Q: The target is a plasmid stabilization protein from Alphaproteobacteria.

Target sequence: MRLEFSPAADADLAGIASFIARDNVPRALTFVDELQASCERLLEYPQSGTPRSEIREGLRSKPHGSYVIFYDVGPQVVRIQRILHGARDIGAILSVS

Starting binder: SAEEVEKAMDKTQKIHQSVNNISESLMPYFYKLNLELGLVGSGGGSYDDDDYYDYGGYYTKEQNLILKKLTKISNALDDIYIALKKLLKLLQ

In silico complex, binder last:
């Protein structure tokens, strides 16, 4: 089973890292590592997240700190779709894309 | 027995879902509360501590600690489930 990041999820990670790096470059790097490790745990336990069919059929979410990882599970693949801050209007963001 | 391990995995999964649901419910509630109290944008500071992940200042120090603790619990539940899955394979 493999892990894929959508282009939007890659941009989300880069944005998170850039934001943290304004104040703390070493912490930006370790936080990205922590997010990636959370995503990798989904390879062994993809059901750990919560179904979010009210947003999109097949979509699941899993929190990490103040962020939420959005993903789906295909045959032999976990696809990270977005990584969004929990204070954002997630339903509005995901319905536009 | 293998059946007992499967039951433990099912219970672990349900607990895990509850922990994650708590986190995801608290996130918008904490933000809404901070807006009502006038704290958004005024508490926006960087926390130079590995335990704090919210560099946008949307949450107070105490709120971030709660979310971080729930993340640690969620990670432990990941580890427990994965270990039970490995044990199940040995019994089959």
């Amino acid at each position: 089973m493999r892990l894929e990041f959508s282009p939007a999820a890659d941009a989300d990670l880069a944005g998170i890292a850039s934001f943290i790096a304004r104040d703390n470059v070493p912490r930006a790097l370790t936080f990205v590592d922590e997010l990636q490790a959370s995503c990798e745990r989904l390879l062994e336990y993809p059901q750990s997240g919560t179904p979010r069919s009210e947003i999109r059929e097949g979509l699941r979410s899993k929190p990490h700190g103040s962020y939420v990882i959005f993903y789906d599970v295909g045959p032999q693949v976990v696809r990270i779709q977005r990584i969004l801050h929990g204070a954002r209007d997630i339903g509005a963001i995901l319905s536009v894309s | 027995s293998a059946e007992e391990v499967e039951k433990a995995m099912d219970k672990t999964q349900k607990i895990h879902q509850s922990v994650n649901n708590i986190s995801e419910s608290l996130m918008p509630y904490f933000y809404k509360l901070n807006l009502e109290l006038g704290l958004v944008g005024s508490g926006g500071g960087s926390y130079d501590d590995d335990d704090y992940y919210d560099y946008g200042g949307y949450y107070t120090k105490e709120q971030n600690l709660i979310l971080k603790k729930l993340t640690k619990i969620s990670n432990a539940l990941d580890d427990i489930y994965i270990a039970l899955k490995k044990l199940l394979k040995l019994l089959q």

A: The structures and binding effects here, however plausible, are computed rather than measured.

Q: With the starting binder as the template, label Leu77 to Arg a predicted gain, loss or neutral change.

A: A large loss. Leu77, in the binder's second helix, only grazes target Tyr45, and arginine makes no lasting target contact. That hardly explains the drop; perhaps a charge here disturbs the binder's own packing.

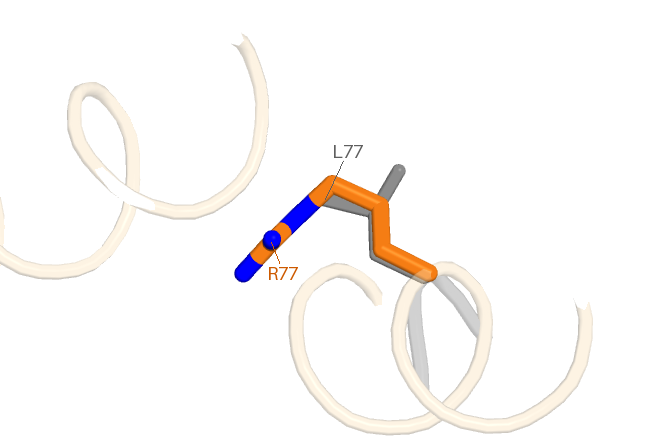
Leu77 to Arg, with the old side chain gray and the new orange; target residues, blue in close-ups, are too distant to appear here. Throughout, dashed lines are the polar contacts of just the one model drawn; the description keeps to bonds found in a majority of the models.

Q: Is Gly56 to Val, in the binder's loop, neutral for predicted binding?

A: Yes, neutral. Glycine barely reaches target Phe19, while valine rests against it, but the added hydrophobic contact brings no clear benefit.

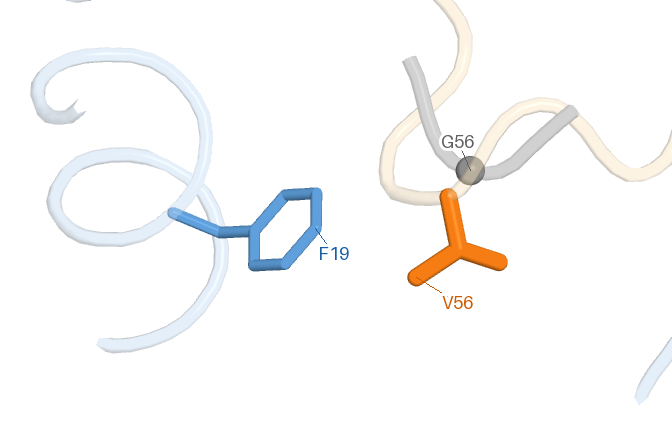
Gly56 to Val, with target Phe19.

Q: Does predicted binding survive Gly56 to Glu intact?

A: Yes, intact. Glutamate lies against target Phe19 and His85 and hydrogen-bonds to Tyr67. Binder Tyr53 meanwhile leaves target Arg27, which may offset those additions.

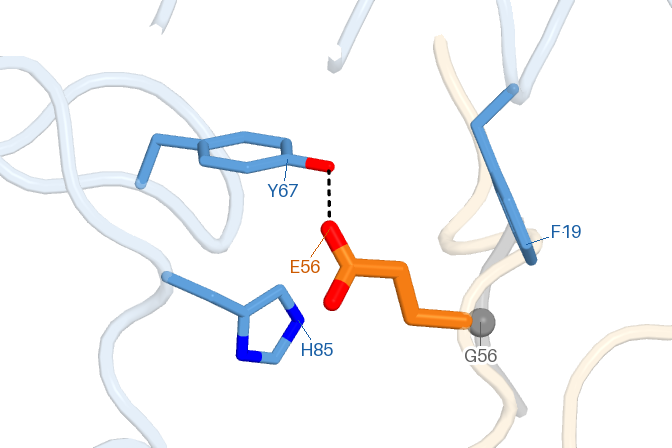
Gly56 to Glu, with target Phe19, Tyr67 and His85.

Q: Weaker or stronger in the predictions: the candidate with Asp50 to Glu?

A: Neither. This loop position goes from brushing target Arg27 to forming a backbone hydrogen bond with it. The charge is unchanged, and the extra length seems to matter little.

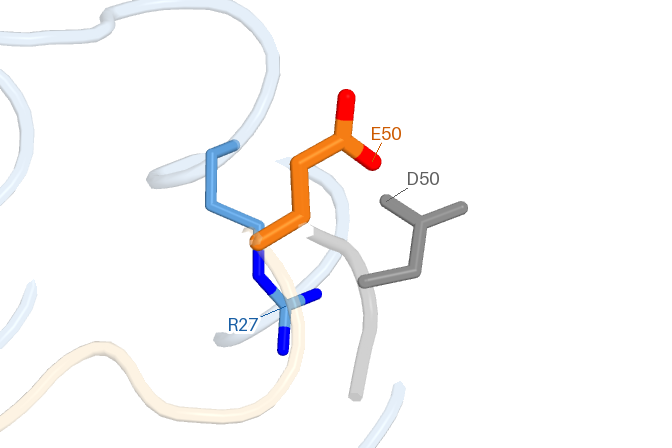
Asp50 to Glu, with target Arg27.

Q: Is Asn21 to Ala, in the first helix, a predicted gain, a loss or neutral?

A: Neutral. The hydrogen bond to target Thr50 disappears, as does the salt bridge from binder Asp79 to target Arg41. Neither appears essential.

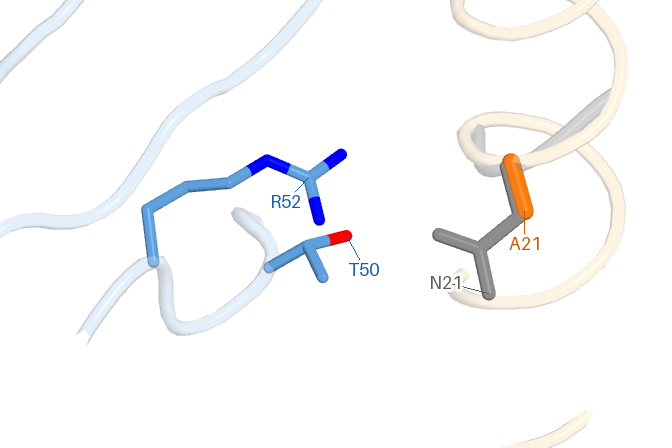
Asn21 to Ala, with target Thr50 and Arg52.

Q: Is Gln17 to His a neutral substitution for modelled binding?

A: Yes. On the first helix, glutamine hydrogen-bonds to target Thr50 and the backbone of Gln47, Ser48 and Gly49. Histidine keeps the Gln47 and Gly49 bonds and leans on Thr50, while binder Asn21 gains a bond to target Arg52. Either polar side chain seems to suit this target loop.

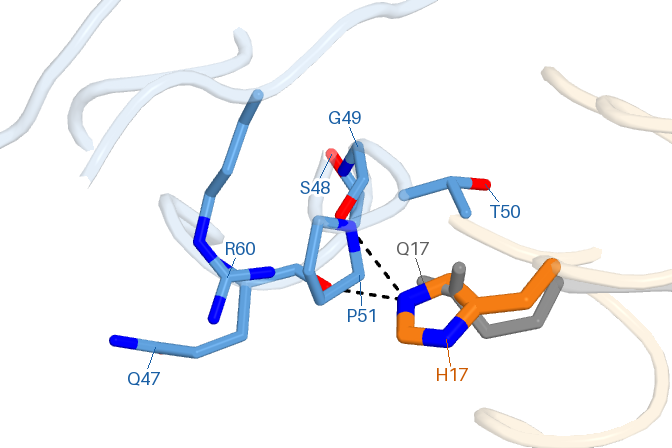
Gln17 to His, with the target stretch from Gln47 to Pro51, and Arg60.

Q: Does predicted binding come through Met27 to Asn intact?

A: No, it weakens. Methionine reaches from the first helix to target Ser66, Val68 and Gly86. Asparagine keeps only Gly86, and binder Tyr53 loses target Arg27. A short polar side chain probably cannot cover this patch.

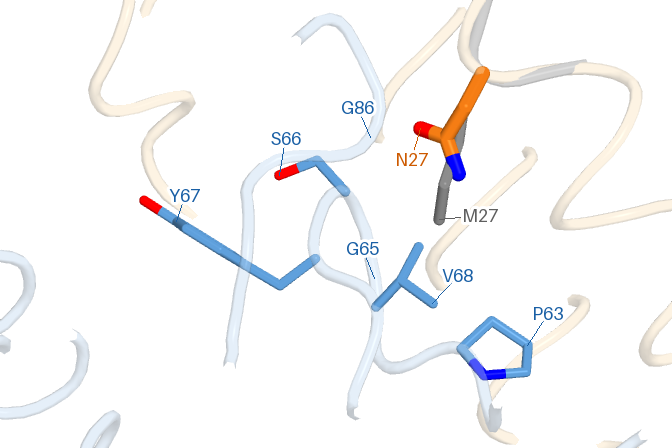
Met27 to Asn, with target residues including Ser66, Val68 and Gly86.

Q: Is the candidate with Asp79 to Trp predicted to be weaker or stronger?

A: Stronger, and it becomes the template. This second-helix position trades a salt bridge with target Arg41 for packing against the same residue. A broad aromatic ring suits arginine's flat charged group and aliphatic stem, and may offer more than an exposed ion pair.

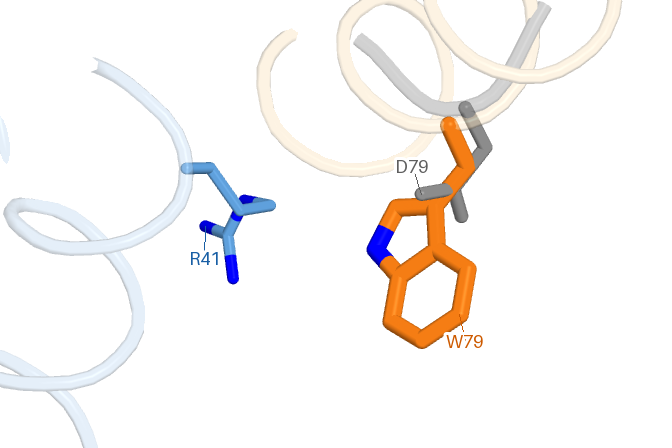
Asp79 to Trp, with target Arg41.

Q: Label the neighboring substitution, Asp78 to Phe, as a predicted gain, loss or neutral change.

A: A loss. Aspartate forms salt bridges with target Arg41 and Lys62; phenylalanine gives up both and sits against Arg41, Glu44 and Tyr45. Binder Gln13, His16 and Gln17 also lose hydrogen bonds to target Gln47, Tyr45 and Ser48, respectively. A new contact between binder Tyr55 and target Gly15 apparently cannot compensate.

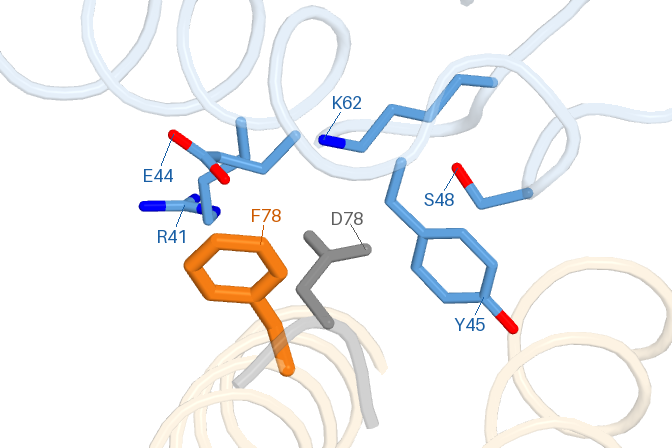
Asp78 to Phe, with target residues including Arg41, Tyr45 and Lys62.

Q: Is Asn20 to Gln neutral as far as predicted binding goes?

A: No, it is strongly detrimental. Asparagine, on the first helix, hydrogen-bonds to the backbone of target Ser48 and rests on Pro63. The glutamine candidate cannot be placed reliably on the target, so its contacts are unknown. The site may lack room for another methylene.

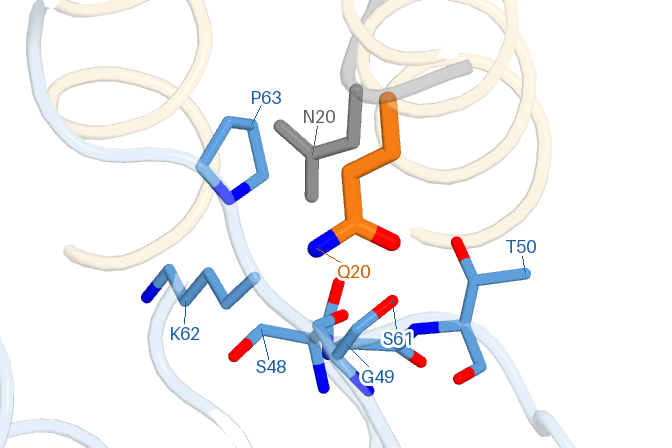
Asn20 to Gln, laid onto the template's pose, with target residues including Ser48 and Pro63.

Q: Does modelled binding survive Glu24 to Met?

A: Yes, and it improves, making this the new template. Methionine keeps this first-helix position's packing on target Pro63 and Val68, but gives up the salt bridge to Arg52 and hydrogen bond to Ser61. Binder His16 and Asp78 gain contacts with target Ser48 and Tyr45, respectively, while binder Asn21 loses its bond to Thr50. Proline and valine probably favor a nonpolar neighbor over a partly buried charge.

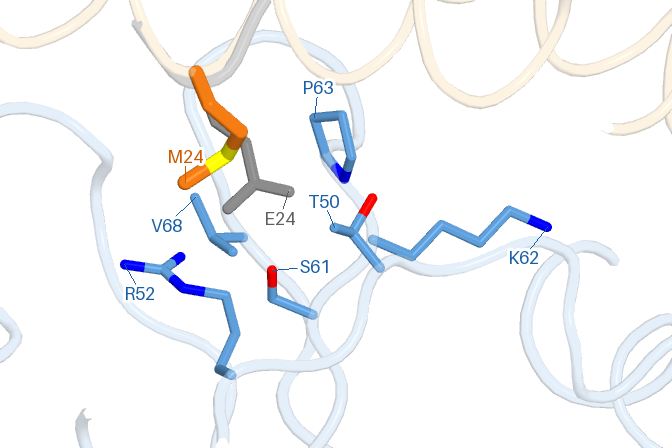
Glu24 to Met, with target residues including Arg52, Ser61, Pro63 and Val68.

Q: Weaker or stronger in the predictions: Gly56 to Glu on this template?

A: Neither. Where glycine skims target Phe19, glutamate now only skims Tyr67 and His85, and binder Gln17 loses its bond to target Gly49. Position 56 looks tolerant, with no consistent grip on the target.

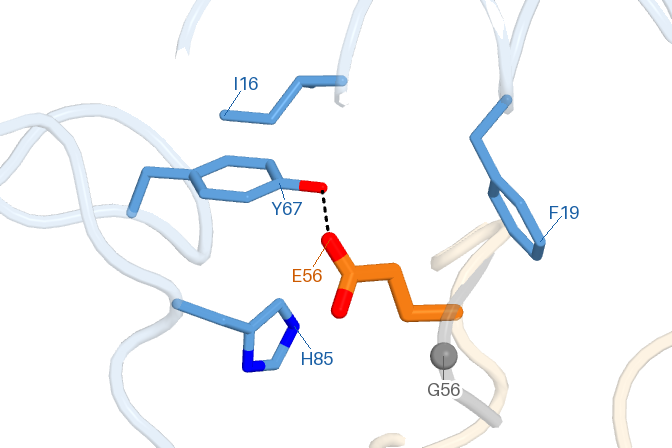
Gly56 to Glu, with target Ile16, Phe19, Tyr67 and His85.

Q: Predicted gain, loss or neutral: Asp78 to Asn?

A: A large loss. Both salt bridges go, leaving only faint contact with target Arg41, Tyr45 and Ser48. Binder Gln13 and His16 again lose their hydrogen bonds, and binder Ile82 slips off target Arg41. Asparagine is nearly aspartate's shape, so this result and the phenylalanine one point to the negative charge as important.

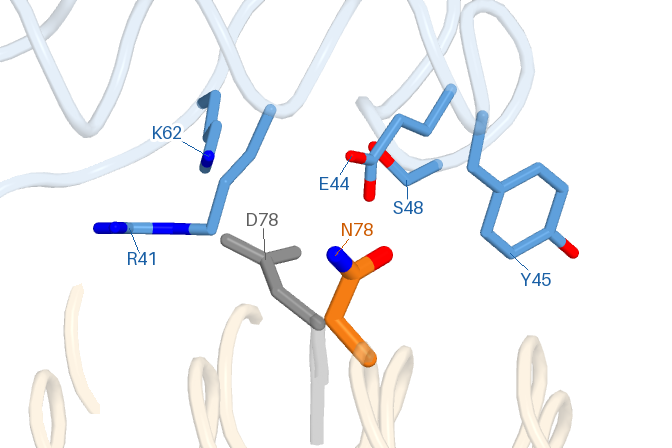
Asp78 to Asn, with target residues including Arg41, Tyr45 and Lys62.

Q: Is Tyr81 to Leu, in the second helix, predicted to be neutral?

A: No, it is very harmful. Leucine still meets target Tyr45, as tyrosine does, but binder His16 and Asp78 both lose hold of that residue. The aromatic side chain may organize the whole cluster around it.

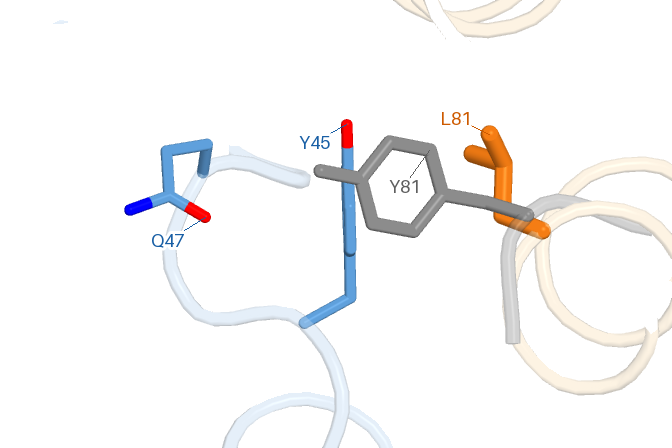
Tyr81 to Leu, with target Tyr45 and Gln47.

Q: Does Asn75 to Asp leave predicted binding intact?

A: Yes, intact. A hydrogen bond from the second helix to target Arg41 becomes a salt bridge. With binder Asp78 already pairing with that arginine, another charge may add little.

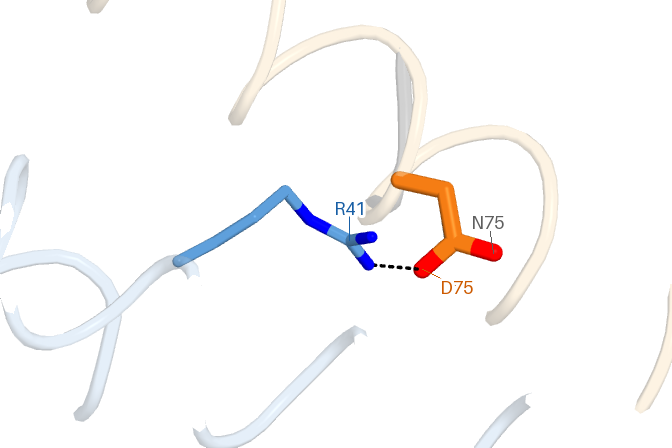
Asn75 to Asp, with target Arg41.

Q: Does Tyr59 to Phe make modelled binding weaker or stronger?

A: Neither. This loop residue loses its hydrogen bond to the backbone of target Ala87, but still lies against Ser66, His85 and Ala87. The hydroxyl appears dispensable.

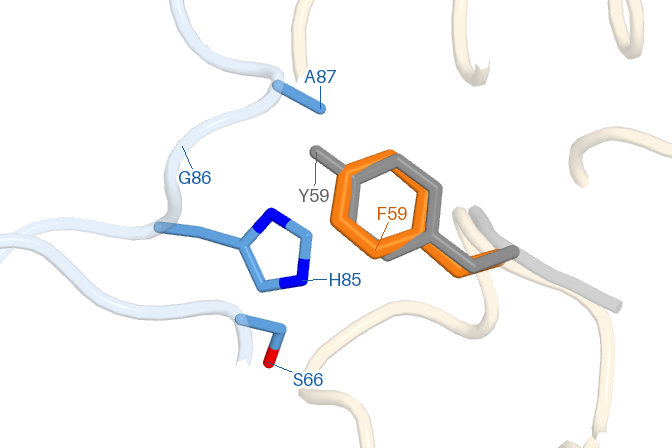
Tyr59 to Phe, with target Ser66, His85, Gly86 and Ala87.

Q: Label Ile82 to Val a gain, a loss or neutral for predicted binding.

A: A loss. Isoleucine, on the second helix, touches target Arg41, Glu44 and Tyr45; valine reaches only Glu44. Binder Trp79 also parts from Arg41, suggesting that one methyl group supports the neighboring packing too.

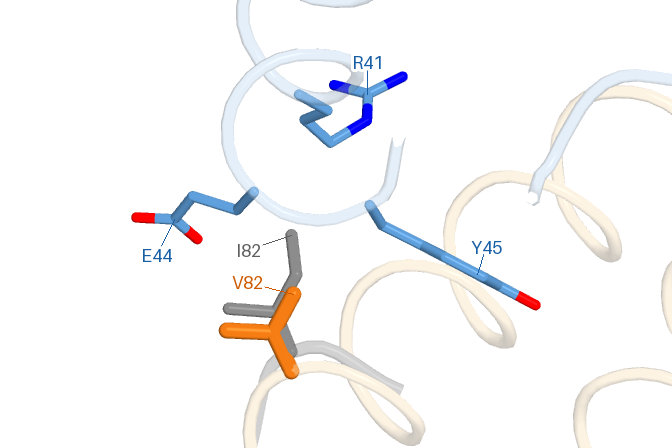
Ile82 to Val, with target Arg41, Glu44 and Tyr45.

Q: Is Tyr58 to Phe a neutral change in the predictions?

A: Yes. Either ring at this loop position sits against target His85 and Ala87, so the hydroxyl seems to contribute little.

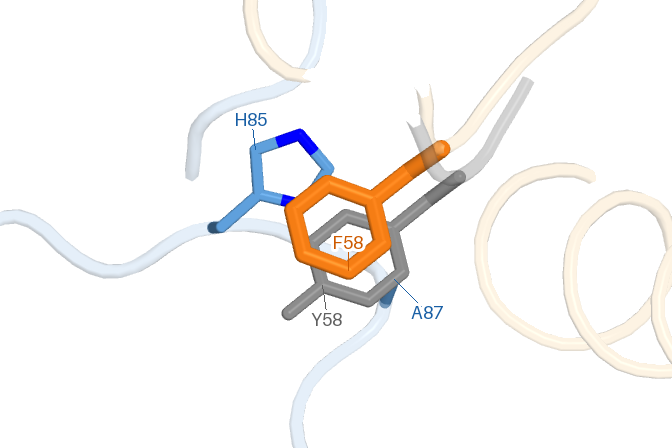
Tyr58 to Phe, with target His85 and Ala87.

Q: Does predicted binding hold up with Leu67 to Phe?

A: Yes, about unchanged. From the second helix, phenylalanine keeps leucine's contact with target Ser66 and adds Gly65, while binder His16 loses target Ser48. The extra bulk fits without evident benefit.

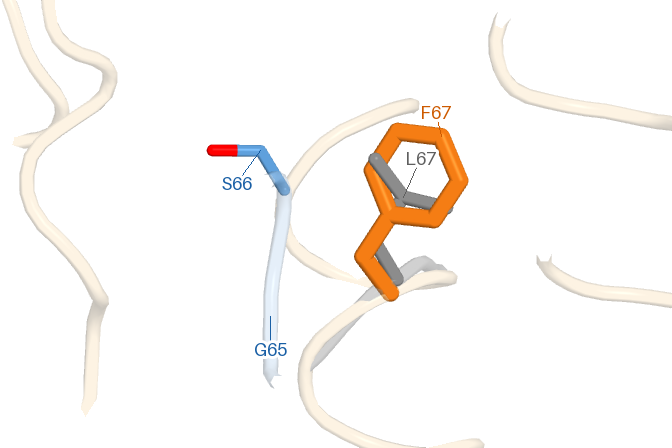
Leu67 to Phe, with target Gly65 and Ser66.

Q: Which design is best overall?

A: The template carrying Asp79 to Trp and Glu24 to Met. It is predicted to bind better than the starting binder, with a confidently modelled interface.

Final sequence: SAEEVEKAMDKTQKIHQSVNNISMSLMPYFYKLNLELGLVGSGGGSYDDDDYYDYGGYYTKEQNLILKKLTKISNALDWIYIALKKLLKLLQ

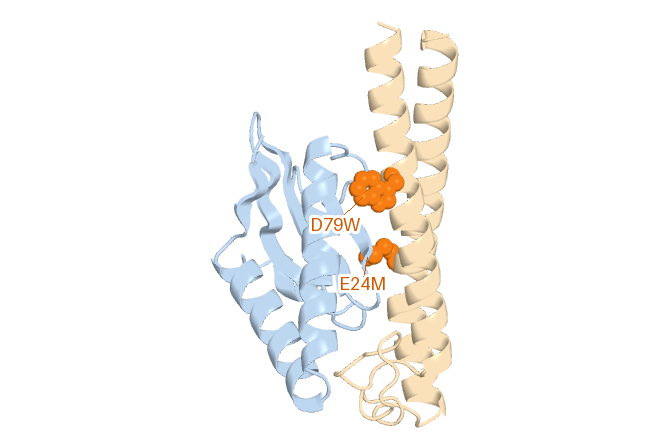
The final complex, with the target pale blue, the binder pale orange and the side chains that differ from the start as orange spheres.

Q: What does this target want from a binder?

A: Around target Arg41, Tyr45 and Lys62, the predictions favor a second helix with a negative charge at 78, tryptophan at 79, tyrosine at 81 and isoleucine's full reach at 82. On the first helix, they favor methionines at 24 and 27 over target Pro63 and Val68, asparagine at 20, and a hydrogen-bonding side chain at 17 for the target loop around Ser48.

Binder positions 21, 50, 56, 67 and 75 tolerate the substitutions tried, and either tyrosine or phenylalanine serves at 58 and 59. The predictions argue against removing the charge at 78, lengthening 20, shrinking 81 or 82, putting a short polar residue at 27, or placing arginine at 77.